# Antibody mutations against a DUF4920 protein

A tyrosine, able both to pack and to hydrogen-bond, sits where a strand meets a loop in our target, a bacterial DUF4920 domain-containing protein. The binder is an antibody Fv.

Target: MTSRNIAFMTGVLFFMLSGPVASQDWVDIKNPKELRALYSNKTFRSTYLGVPVVEHFRADGKGILISAELRTPCTWEVKGNDQVCVSDEKGTDCYKFQRNKKNREEYVRLRQGRPFMTILKVEDGVPEF

Starting antibody: VH: EVQLVQSGAEVKKPGSSVKVSCKASGGTFSKDAFSWVRQAPGQGLEWMGGIAPFFGAANYAQKFQGRVTITADESTSTAYMELSSLRSEDTAVYYCARITQDQEGFSSWGQGTLVTVSS VL: NFMLTQPHSVSESPGKTVTISCTRSSGSITSFSIYWYQQRPGSAPTTVIYRNSNRPSGVPDRFSGSIDSSSNSASLTISGLKTEDEADYYCQSLDSSTSAKVFGGGTKLTVL

Structure prediction before any mutation:
């Protein structure tokens, strides 16, 4: 292919990584089976603006968010081909996801195109503290 | 537009405690996070810990674990930092800083609170 | 745990361009976003760059941020340097293993 594509990916990506992650190293997840696999019986160790949060999602569509003493029950479902929507008593938020091309255990959760509650680690099963 | 106003300077003896307040105006207090960052005279910035009021959860730098307590009062839109067992090396300016979801870094800073620890 | 290393000081003349580096000691610079803060003498810090290269409202476009994965570093570039840019500059990121915020050691910018 053209050298322009290579140069743009190398140079431009370093300058354009300021925005939503649609970069050369990340691929949008647009497969509902992949999204269900990301959530089903999984624990996310996440951060909310630098504060640790643990999220557990059951295969049956139930989940729970844990931070310090807070326990917030939720439900989750895959919507369309590319979103997971999580609902609790305050409402529903829907997220899109990107996966690292070279490391299948690295993900970016996007809320309205921006990273949200960054996932630091994904673990199988219920959280152990 | 968004402001953080901290309590005034304090002079403390070694072994005592100090509690610094940080009143937020503007923005959405409960959805943001708040960190405490200190700066000893002539030194750089040192993160101490932070709190997300929405979760009621605090996170502390390992260096301060056991000596620092960070709390938030949503009804007054005020964050607090209490540092106990004060030593002379705790003499510093203590800043609160607000972390908003759109920036995810410290988007605004308080004016700083000088805490002097001397015998 | 990692460190963010900055030069202790840099200097340049008004109207010129200066670049301040921020090198991550272990793990990738791209693991989390890089933030830059300006602290003028006697003042609280203010944010000049968030999430690698974005400017808050009111920050002039002569301030820019960038990431270089090959050198595992971030850079703050200030073009058209003005005397009011004389300040200390700190980079900052998040340590994912501890959830701690990590500051660089700071760079004193002198405008001569």
């Amino acid at each position: 292919m053209t050298s322009r594509n290579i140069a743009f990916m190398t140079g431009v990506l370093f300058f354009m990584l300021s925005g939503p992650v649609a970069s050369q190293d990340w691929v949008d997840i647009k497969n509902p089976k992949e999204l269900r696999a990301l959530y089903s019986n999984k624990t996310f160790r996440s951060t909310y603006l630098g504060v640790p949060v643990v999220e557990h999602f059951r295969a049956d569509g139930k989940g729970i968010l844990i931070s310090a003493e807070l326990r917030t029950p939720c439900t989750w479902e895959v919507k369309g081909n590319d979103q997971v929507c999580v609902s609790d008593e305050k409402g529903t938020d829907c997220y899109k996801f990107q996966r690292n091309k070279k490391n299948r255990e690295e993900y970016v959760r996007l809320r309205q195109g921006r990273p949200f509650m960054t996932i630091l680690k994904v673990e199988d099963g219920v959280p152990e503290f | 537009e968004v402001q953080l106003v901290q309590s005034g300077a304090e002079v403390k003896k070694p072994g005592s405690s100090v509690k610094v307040s940080c009143k937020a105006s503007g923005g959405t207090f409960s959805k943001d996070a708040f960190s405490w960052v200190r700066q000893a005279p002539g030194q750089g910035l040192e993160w101490m810990g932070g709190i997300a009021p929405f979760f009621g959860a605090a996170n502390y730098a390992q260096k301060f674990q056991g000596r620092v307590t960070i709390t938030a009062d949503e009804s007054t839109s005020t964050a607090y930092m209490e540092l106990s067992s004060l030593r002379s090396e705790d003499t510093a300016v203590y800043y609160c800083a607000r972390i908003t979801q759109d920036q995810e870094g410290f988007s605004s800073w308080g004016q700083g609170t000088l805490v002097t620890v001397s015998s | 745990n990692f460190m963010l290393t900055q030069p202790h000081s840099v200097s340049e003349s008004p109207g010129k361009t200066v670049t301040i580096s921020c090198t991550r000691s272990s793990g990738s610079i791209t693991s989390f976003s890089i933030y830059w803060y300006q602290q003028r003498p006697g003042s609280a810090p203010t944010t000049v760059i968030y999430r690698n290269s974005n400017r808050p409202s009111g920050v002039p476009d002569r301030f820019s941020g960038s990431i270089d994965s090959s050198s595992n570093s971030a850079s703050l570039t200030i073009s058209g340097l003005k005397t009011e840019d004389e300040a200390d500059y700190y980079c900052q990121s998040l340590d994912s293993s501890t959830s701690a915020k990590v500051f660089g050691g700071g760079t004193k910018l002198t405008v001569l």

Antibody residues are marked HC (heavy chain) or LC (light chain) and numbered sequentially along each chain. Each mutant is compared with its parent, the best design so far. All structures and binding effects are computed and await experimental testing.

## HC lysine 31 to aspartate and alanine 33 to glycine

These CDR-H1 mutations are predicted to render the antibody far more potent at binding. The starting design has no reliable pose, whereas the mutant places HC Asp31 lightly against target Tyr48 and Leu49, and HC Gly33 against Leu49. Reversing the charge may help, but such faint contacts do not explain the gain. This mutant becomes the parent.

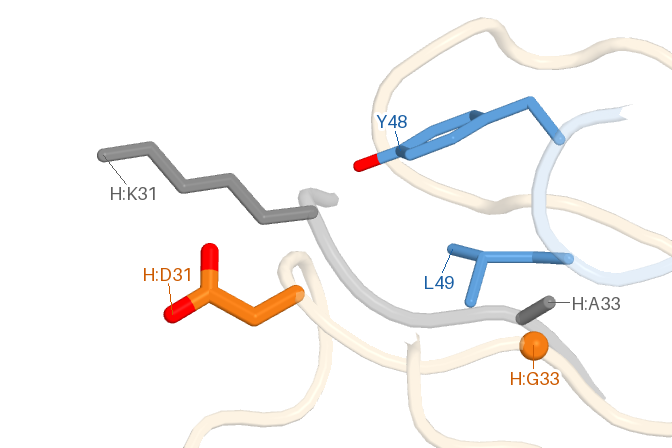
HC lysine 31 to aspartate and alanine 33 to glycine beside target Tyr48 and Leu49, with old side chains gray, new ones orange and target residues blue. The close-ups each come from a single predicted structure, whose polar contacts are dashed; the discussion ignores those that don't recur across predictions.

## HC alanine 52 to valine and glutamate 104 to tyrosine

This pair is computed to be strongly affinity-reducing. In the parent, HC Ala52 in CDR-H2 rests against target Leu49 and Val51, while HC Glu104 in CDR-H3 hydrogen-bonds to target Thr118. The mutant cannot be placed reliably, perhaps because valine crowds a snug contact or tyrosine forfeits that bond.

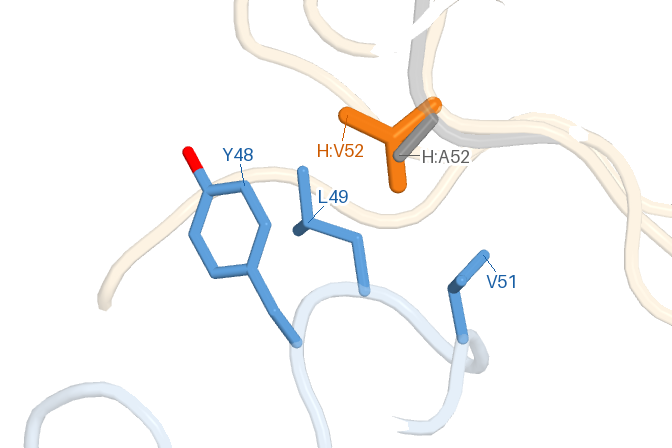
HC alanine 52 to valine, overlaid on the parent's pose, with target Tyr48, Leu49 and Val51.

## HC aspartate 102 to asparagine and glutamate 104 to asparagine

Of the parent and this CDR-H3 mutant, the better predicted binder is the parent, by far. HC Asp102 grazes target Arg114, and HC Glu104 bonds to target Thr118. With both acids neutralized, no dependable pose emerges, so negative charge may matter near this arginine.

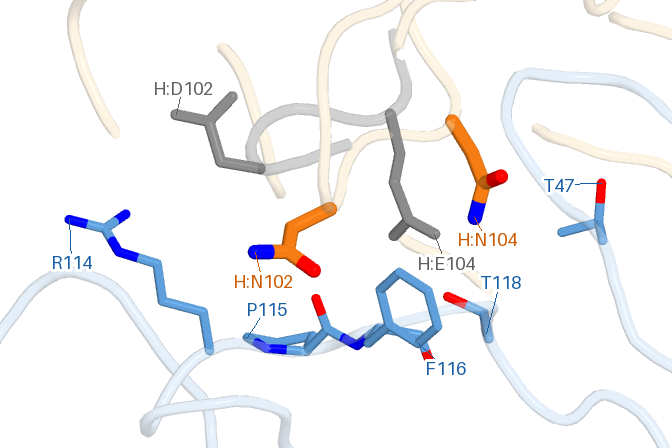
HC aspartate 102 and glutamate 104 to asparagine, overlaid on the parent's pose, with target Arg114 and Thr118.

## HC threonine 100 to aspartate and glutamine 101 to tyrosine

Under these CDR-H3 mutations, modelled binding is far worse. The parent's HC Thr100 brushes target Leu49, and HC Gln101 lies against target Tyr48 and Phe116. The mutant's placement is uncertain; a charge beside leucine or a bulky ring among the aromatics could be responsible.

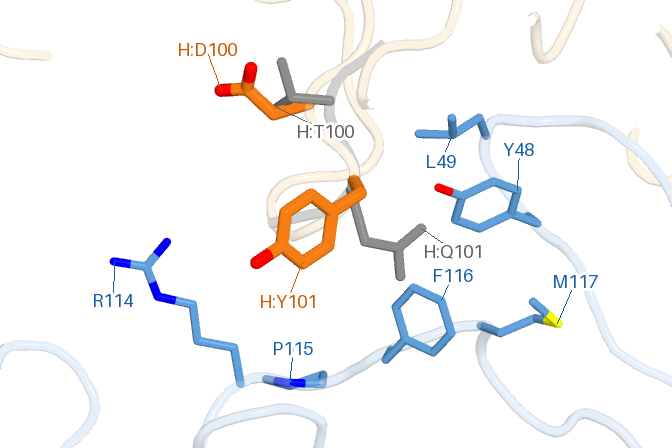
HC threonine 100 to aspartate and glutamine 101 to tyrosine, with target Tyr48, Leu49 and Phe116.

## HC phenylalanine 55 to tyrosine and glutamine 101 to tryptophan

The expected outcome for target engagement is a large loss. HC Phe55 in CDR-H2 nestles among target Tyr48, Val53, Ser67 and Leu70, a mostly nonpolar patch where a hydroxyl may be costly to bury. Tryptophan may also overfill the space HC Gln101 occupies. No convincing pose remains.

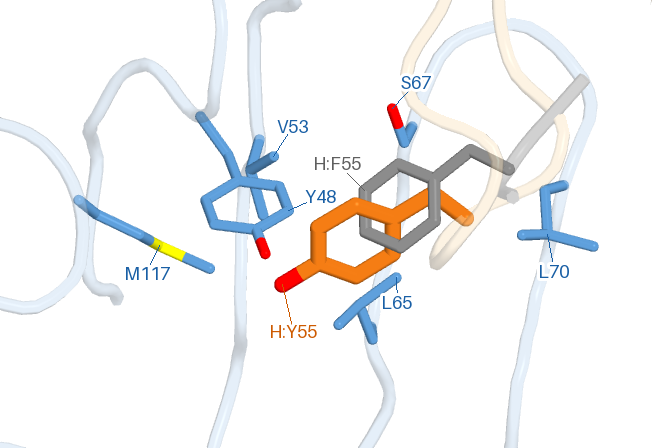
HC phenylalanine 55 to tyrosine, with target Tyr48, Val53, Ser67 and Leu70.

## HC phenylalanine 54 to isoleucine and LC lysine 101 to tryptophan

Together these are predicted to make the antibody a more potent binder. In CDR-H2, HC Phe54 leans on target Lys90, whereas isoleucine meets target Tyr48. In CDR-L3, tryptophan settles against target Gly50, which lysine only skims; glycine's exposed backbone can suit a flat ring.

The pose shifts, and target Tyr48 gains hydrogen bonds from HC Gln101 and the HC Asp31 backbone. Neither mutation can take sole credit, and both pass into the new parent.

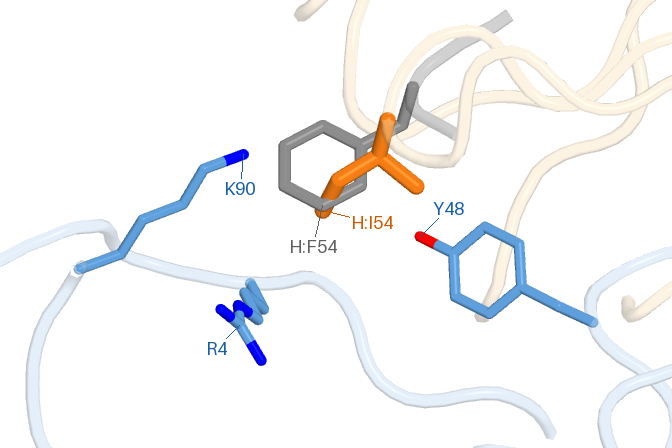
HC phenylalanine 54 to isoleucine, with target Tyr48 and Lys90.

## HC glutamine 101 to phenylalanine and LC arginine 51 to serine

The prediction labels this pair sharply affinity-reducing. In a shifted pose, phenylalanine still contacts target Tyr48 and Phe116, but gives up glutamine's hydrogen bond to Tyr48 and its packing against Leu49. Those losses may matter, although LC position 51 in CDR-L2, without lasting target contact in either form, could act indirectly.

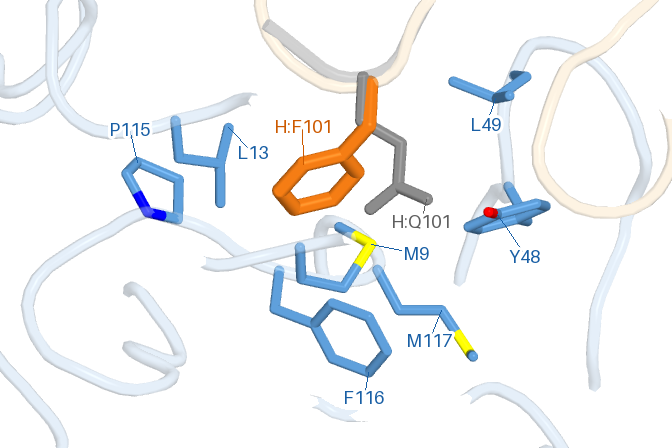
HC glutamine 101 to phenylalanine, with the parent overlaid on the new pose, near target Tyr48, Leu49 and Phe116.

## HC isoleucine 54 to tryptophan, glutamine 101 to valine and glutamate 104 to lysine

Between this triple mutant and the parent, the parent is expected to bind far better. Tryptophan adds bulk where HC Ile54 meets target Tyr48, valine cannot reproduce glutamine's hydrogen bond to that tyrosine, and lysine reverses the charge beside target Thr118. No trustworthy pose results, and the effects cannot be separated.

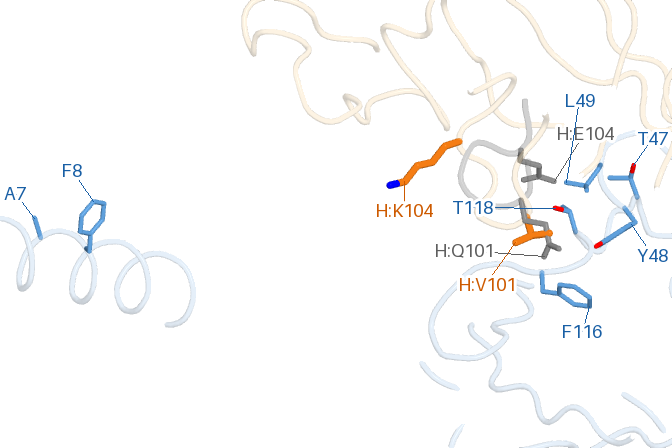
HC glutamine 101 to valine and glutamate 104 to lysine, with target Tyr48, Phe116 and Thr118.

## HC isoleucine 54 to leucine and LC threonine 98 to tryptophan

With these mutations, predicted binding is worse. Leucine preserves packing against target Tyr48, but the CDR-L3 tryptophan loses threonine's slight contact with target Pro52. The antibody shifts and LC Ser99 loses its hydrogen bond to target Thr47, a plausible cost.

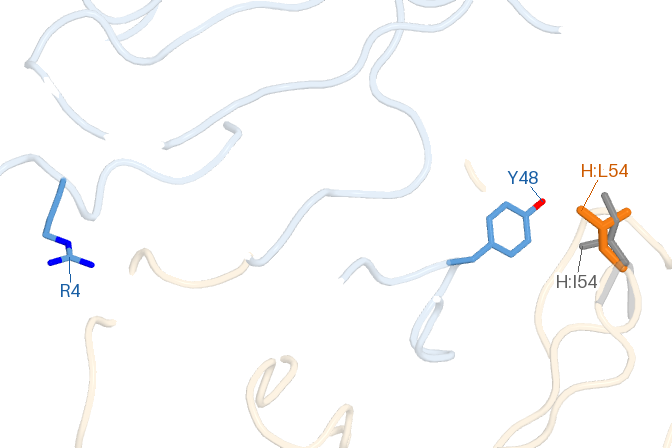
HC isoleucine 54 to leucine, with target Arg4 and Tyr48.

## LC phenylalanine 32 to isoleucine and serine 33 to arginine

The computed result of these CDR-L1 mutations is a loss of binding. LC Phe32 rests on target Thr118, a contact the smaller isoleucine does not keep; neither residue at LC position 33 engages steadily. As the pose moves, LC Leu94 gains contact with target Gly50, but HC Gln101 leaves target Phe116. Hydrogen bonds from HC Asn59 and LC Ser99 also disappear.

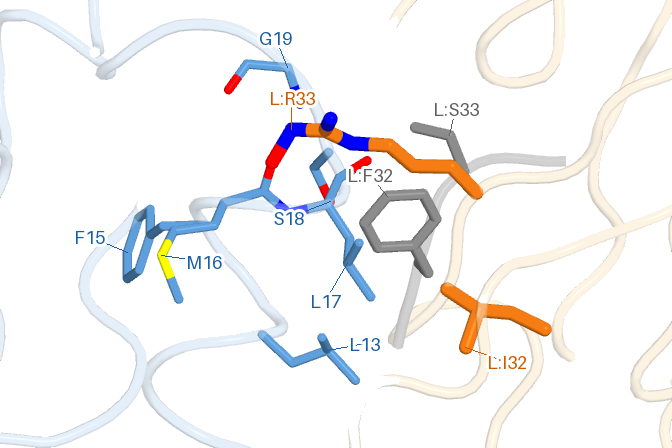
LC phenylalanine 32 to isoleucine and serine 33 to arginine, with the parent overlaid on the new pose, near target Phe15, Met16 and Leu17.

## LC arginine 51 to isoleucine, asparagine 54 to leucine and tryptophan 101 to leucine

These three are expected to leave the antibody less potent at binding. The new CDR-L2 residues merely graze the target loop around Arg114, while LC Leu101 lacks tryptophan's contact with target Gly50. The shifted pose also drops the HC Asp31 and Gln101 hydrogen bonds to target Tyr48, apparently a poor exchange.

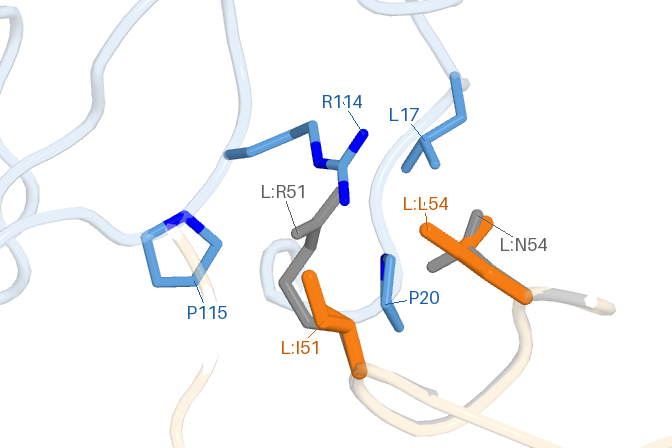
LC arginine 51 to isoleucine and asparagine 54 to leucine, with the parent overlaid on the new pose, near target Arg114 and Pro115.

## HC asparagine 59 to tyrosine and LC serine 33 to histidine

This combination is modelled as strongly affinity-reducing. In CDR-H2, tyrosine retains contact with target Pro52 but loses asparagine's hydrogen bond to the target Gly50 backbone. LC position 33 stays disengaged. The pose shifts, and new LC Phe32 contacts with target Thr47 and Leu120 seem not to offset further losses: HC Gln101 packing against target Tyr48, and the LC Ser99 bond to Thr47.

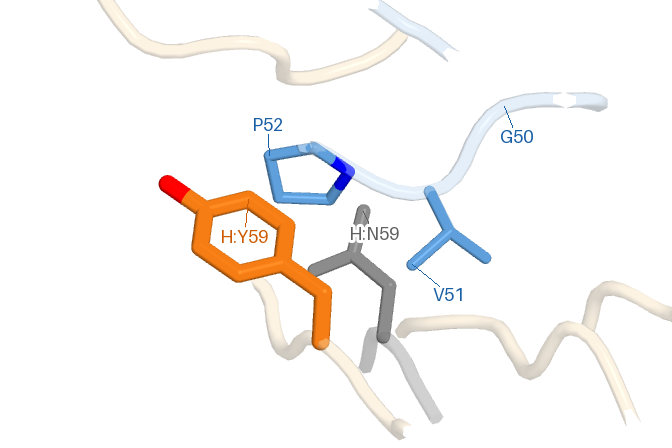
HC asparagine 59 to tyrosine, with target Gly50, Val51 and Pro52.

## LC arginine 51 to valine and leucine 94 to threonine

Of mutant and parent, the parent is much the better predicted binder. LC position 51 has no stable target contact before or after. In CDR-L3, the smaller, polar threonine loses leucine's contact with target Thr47. LC Phe32 reaches target Leu120 in the shifted pose, but target Tyr48 loses its bond to HC Asp31 and its packing with HC Ala52 and Ile54. Light-chain mutations can thus apparently loosen the heavy chain's grip.

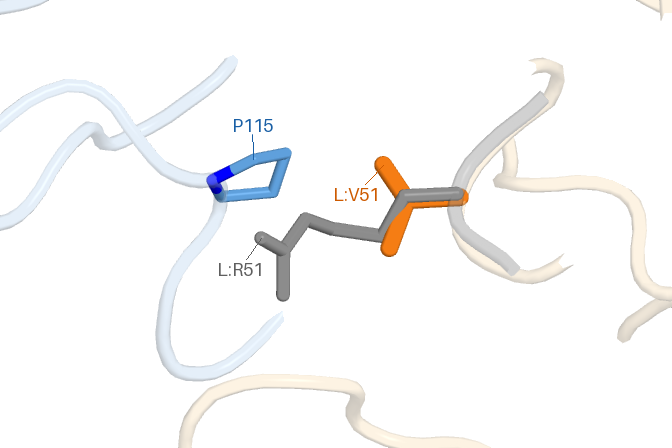
LC arginine 51 to valine, with the parent overlaid on the new pose, near target Pro115.

## HC serine 30 to arginine, glycine 33 to alanine and isoleucine 54 to phenylalanine

Under these mutations, computed binding is better. The antibody adopts a different pose. Where serine makes no lasting contact, HC Arg30 in CDR-H1 forms a salt bridge with target Asp93, despite the like charge of target Arg111 nearby. Alanine's methyl firms up contact with target Leu49, and HC Phe54 lies against target Asp93, Arg111 and Phe116 instead of Tyr48. Any of these may contribute, and all three enter the new parent.

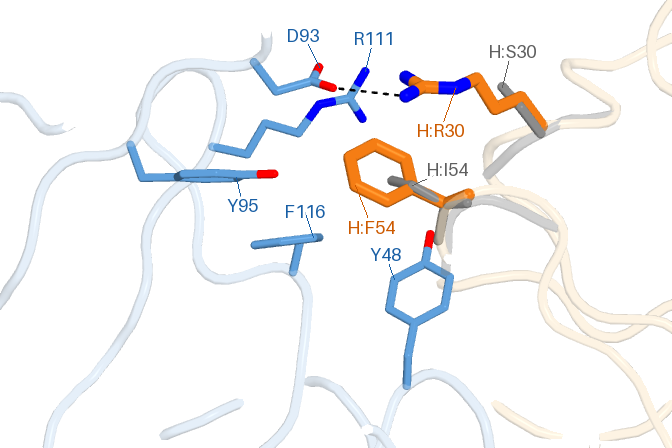
HC serine 30 to arginine and isoleucine 54 to phenylalanine, with the parent overlaid on the new pose, near target Asp93, Arg111 and Phe116.

## HC arginine 30 to aspartate and LC serine 99 to methionine

The predicted outcome for engagement is a large loss. Aspartate gives up the salt bridge to target Asp93 and may be repelled by it. In CDR-L3, methionine keeps serine's contact with target Pro52 and adds Thr47. Elsewhere, HC Ala52 leaves target Tyr48, and HC Gln101 loses its hydrogen bond to the target Phe116 backbone.

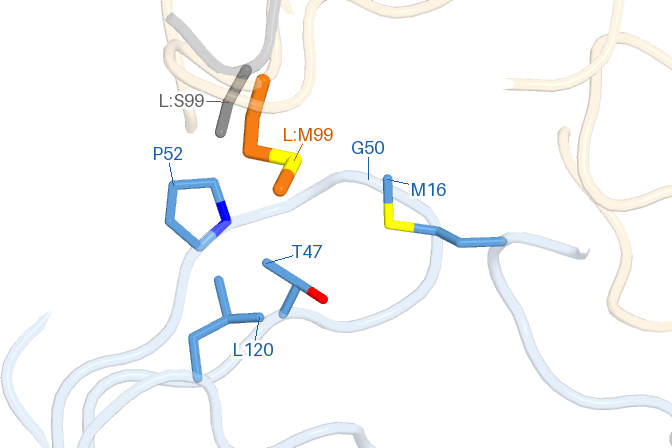
LC serine 99 to methionine, with the parent overlaid on the new pose, near target Thr47 and Pro52.

## HC aspartate 32 to proline, LC phenylalanine 32 to leucine and LC serine 96 to phenylalanine

These mutations are predicted to render binding weaker. In CDR-H1, aspartate brushes target Tyr48 and Leu49, and proline only Leu49. LC position 32 has no steady contact either way, while LC Phe96 in CDR-L3 gains one with target Thr47. The pose shifts, and the HC Ala58 backbone loses its hydrogen bond to target Ser67, which may outweigh the added packing.

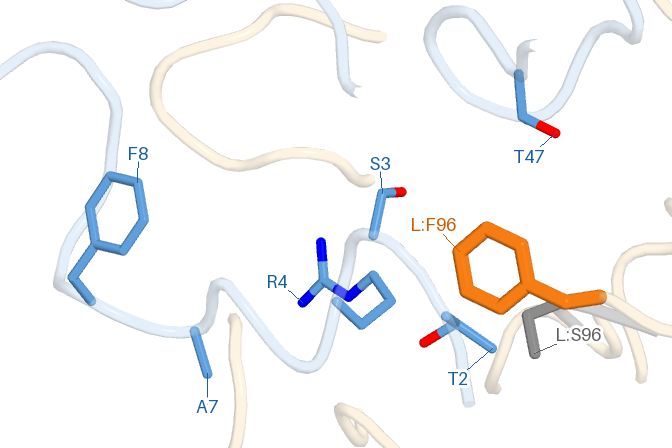
LC serine 96 to phenylalanine, with target Phe8 and Thr47.

## The resulting design and what the target wants

The best predicted binder is: VH: EVQLVQSGAEVKKPGSSVKVSCKASGGTFRDDAFSWVRQAPGQGLEWMGGIAPFFGAANYAQKFQGRVTITADESTSTAYMELSSLRSEDTAVYYCARITQDQEGFSSWGQGTLVTVSS VL: NFMLTQPHSVSESPGKTVTISCTRSSGSITSFSIYWYQQRPGSAPTTVIYRNSNRPSGVPDRFSGSIDSSSNSASLTISGLKTEDEADYYCQSLDSSTSAWVFGGGTKLTVL

It differs from the start by HC serine 30 to arginine, HC lysine 31 to aspartate and LC lysine 101 to tryptophan; HC Ala33 and Phe54 are restored. It ranks far above the start, with a confidently modelled interface.

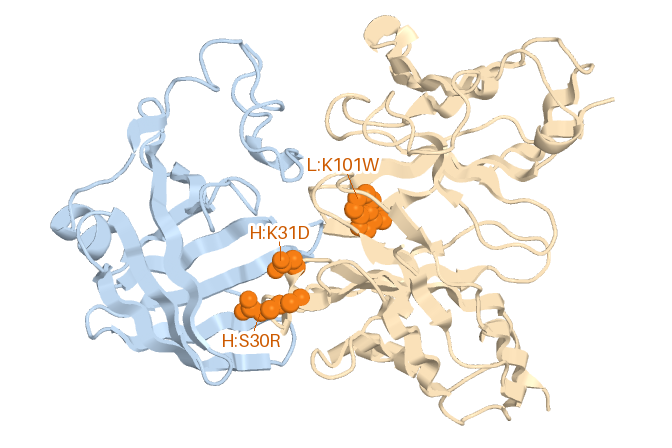
The final complex, with the target pale blue, the antibody pale orange and side chains that differ from the start as orange spheres.

The predictions favor a nonpolar heavy-chain core around target Tyr48 and Leu49. Small HC Ala33 and Ala52 fit closely there, alongside HC Ile99. Aromatic HC Phe54 and Phe55 both reach target Phe116, with Phe55 also covering target Tyr48, Val53, Leu65 and Met117.

Around that core they favor complementary charges: HC Arg30, Asp31 and framework Glu74 pair with target Asp93, Arg111 and Lys90, respectively. HC Gln101 supplies an amide that bonds to the target Phe116 backbone, and the HC Asp31 and Ala58 backbones bond to target Tyr48 and Ser67. Compact, polar HC Asn59 and LC Ser99 meet target Pro52. LC Trp101, though retained, is not among the main final contacts.

The predictions disfavor mutants that replace HC Gln101 with aromatic or nonpolar residues, enlarge HC Ala52 or Phe55, make HC position 30 acidic, or replace HC Glu104 or LC Arg51, two preferences that the final contacts leave unexplained. Because every mutant combines mutations, each single-position lesson remains an inference.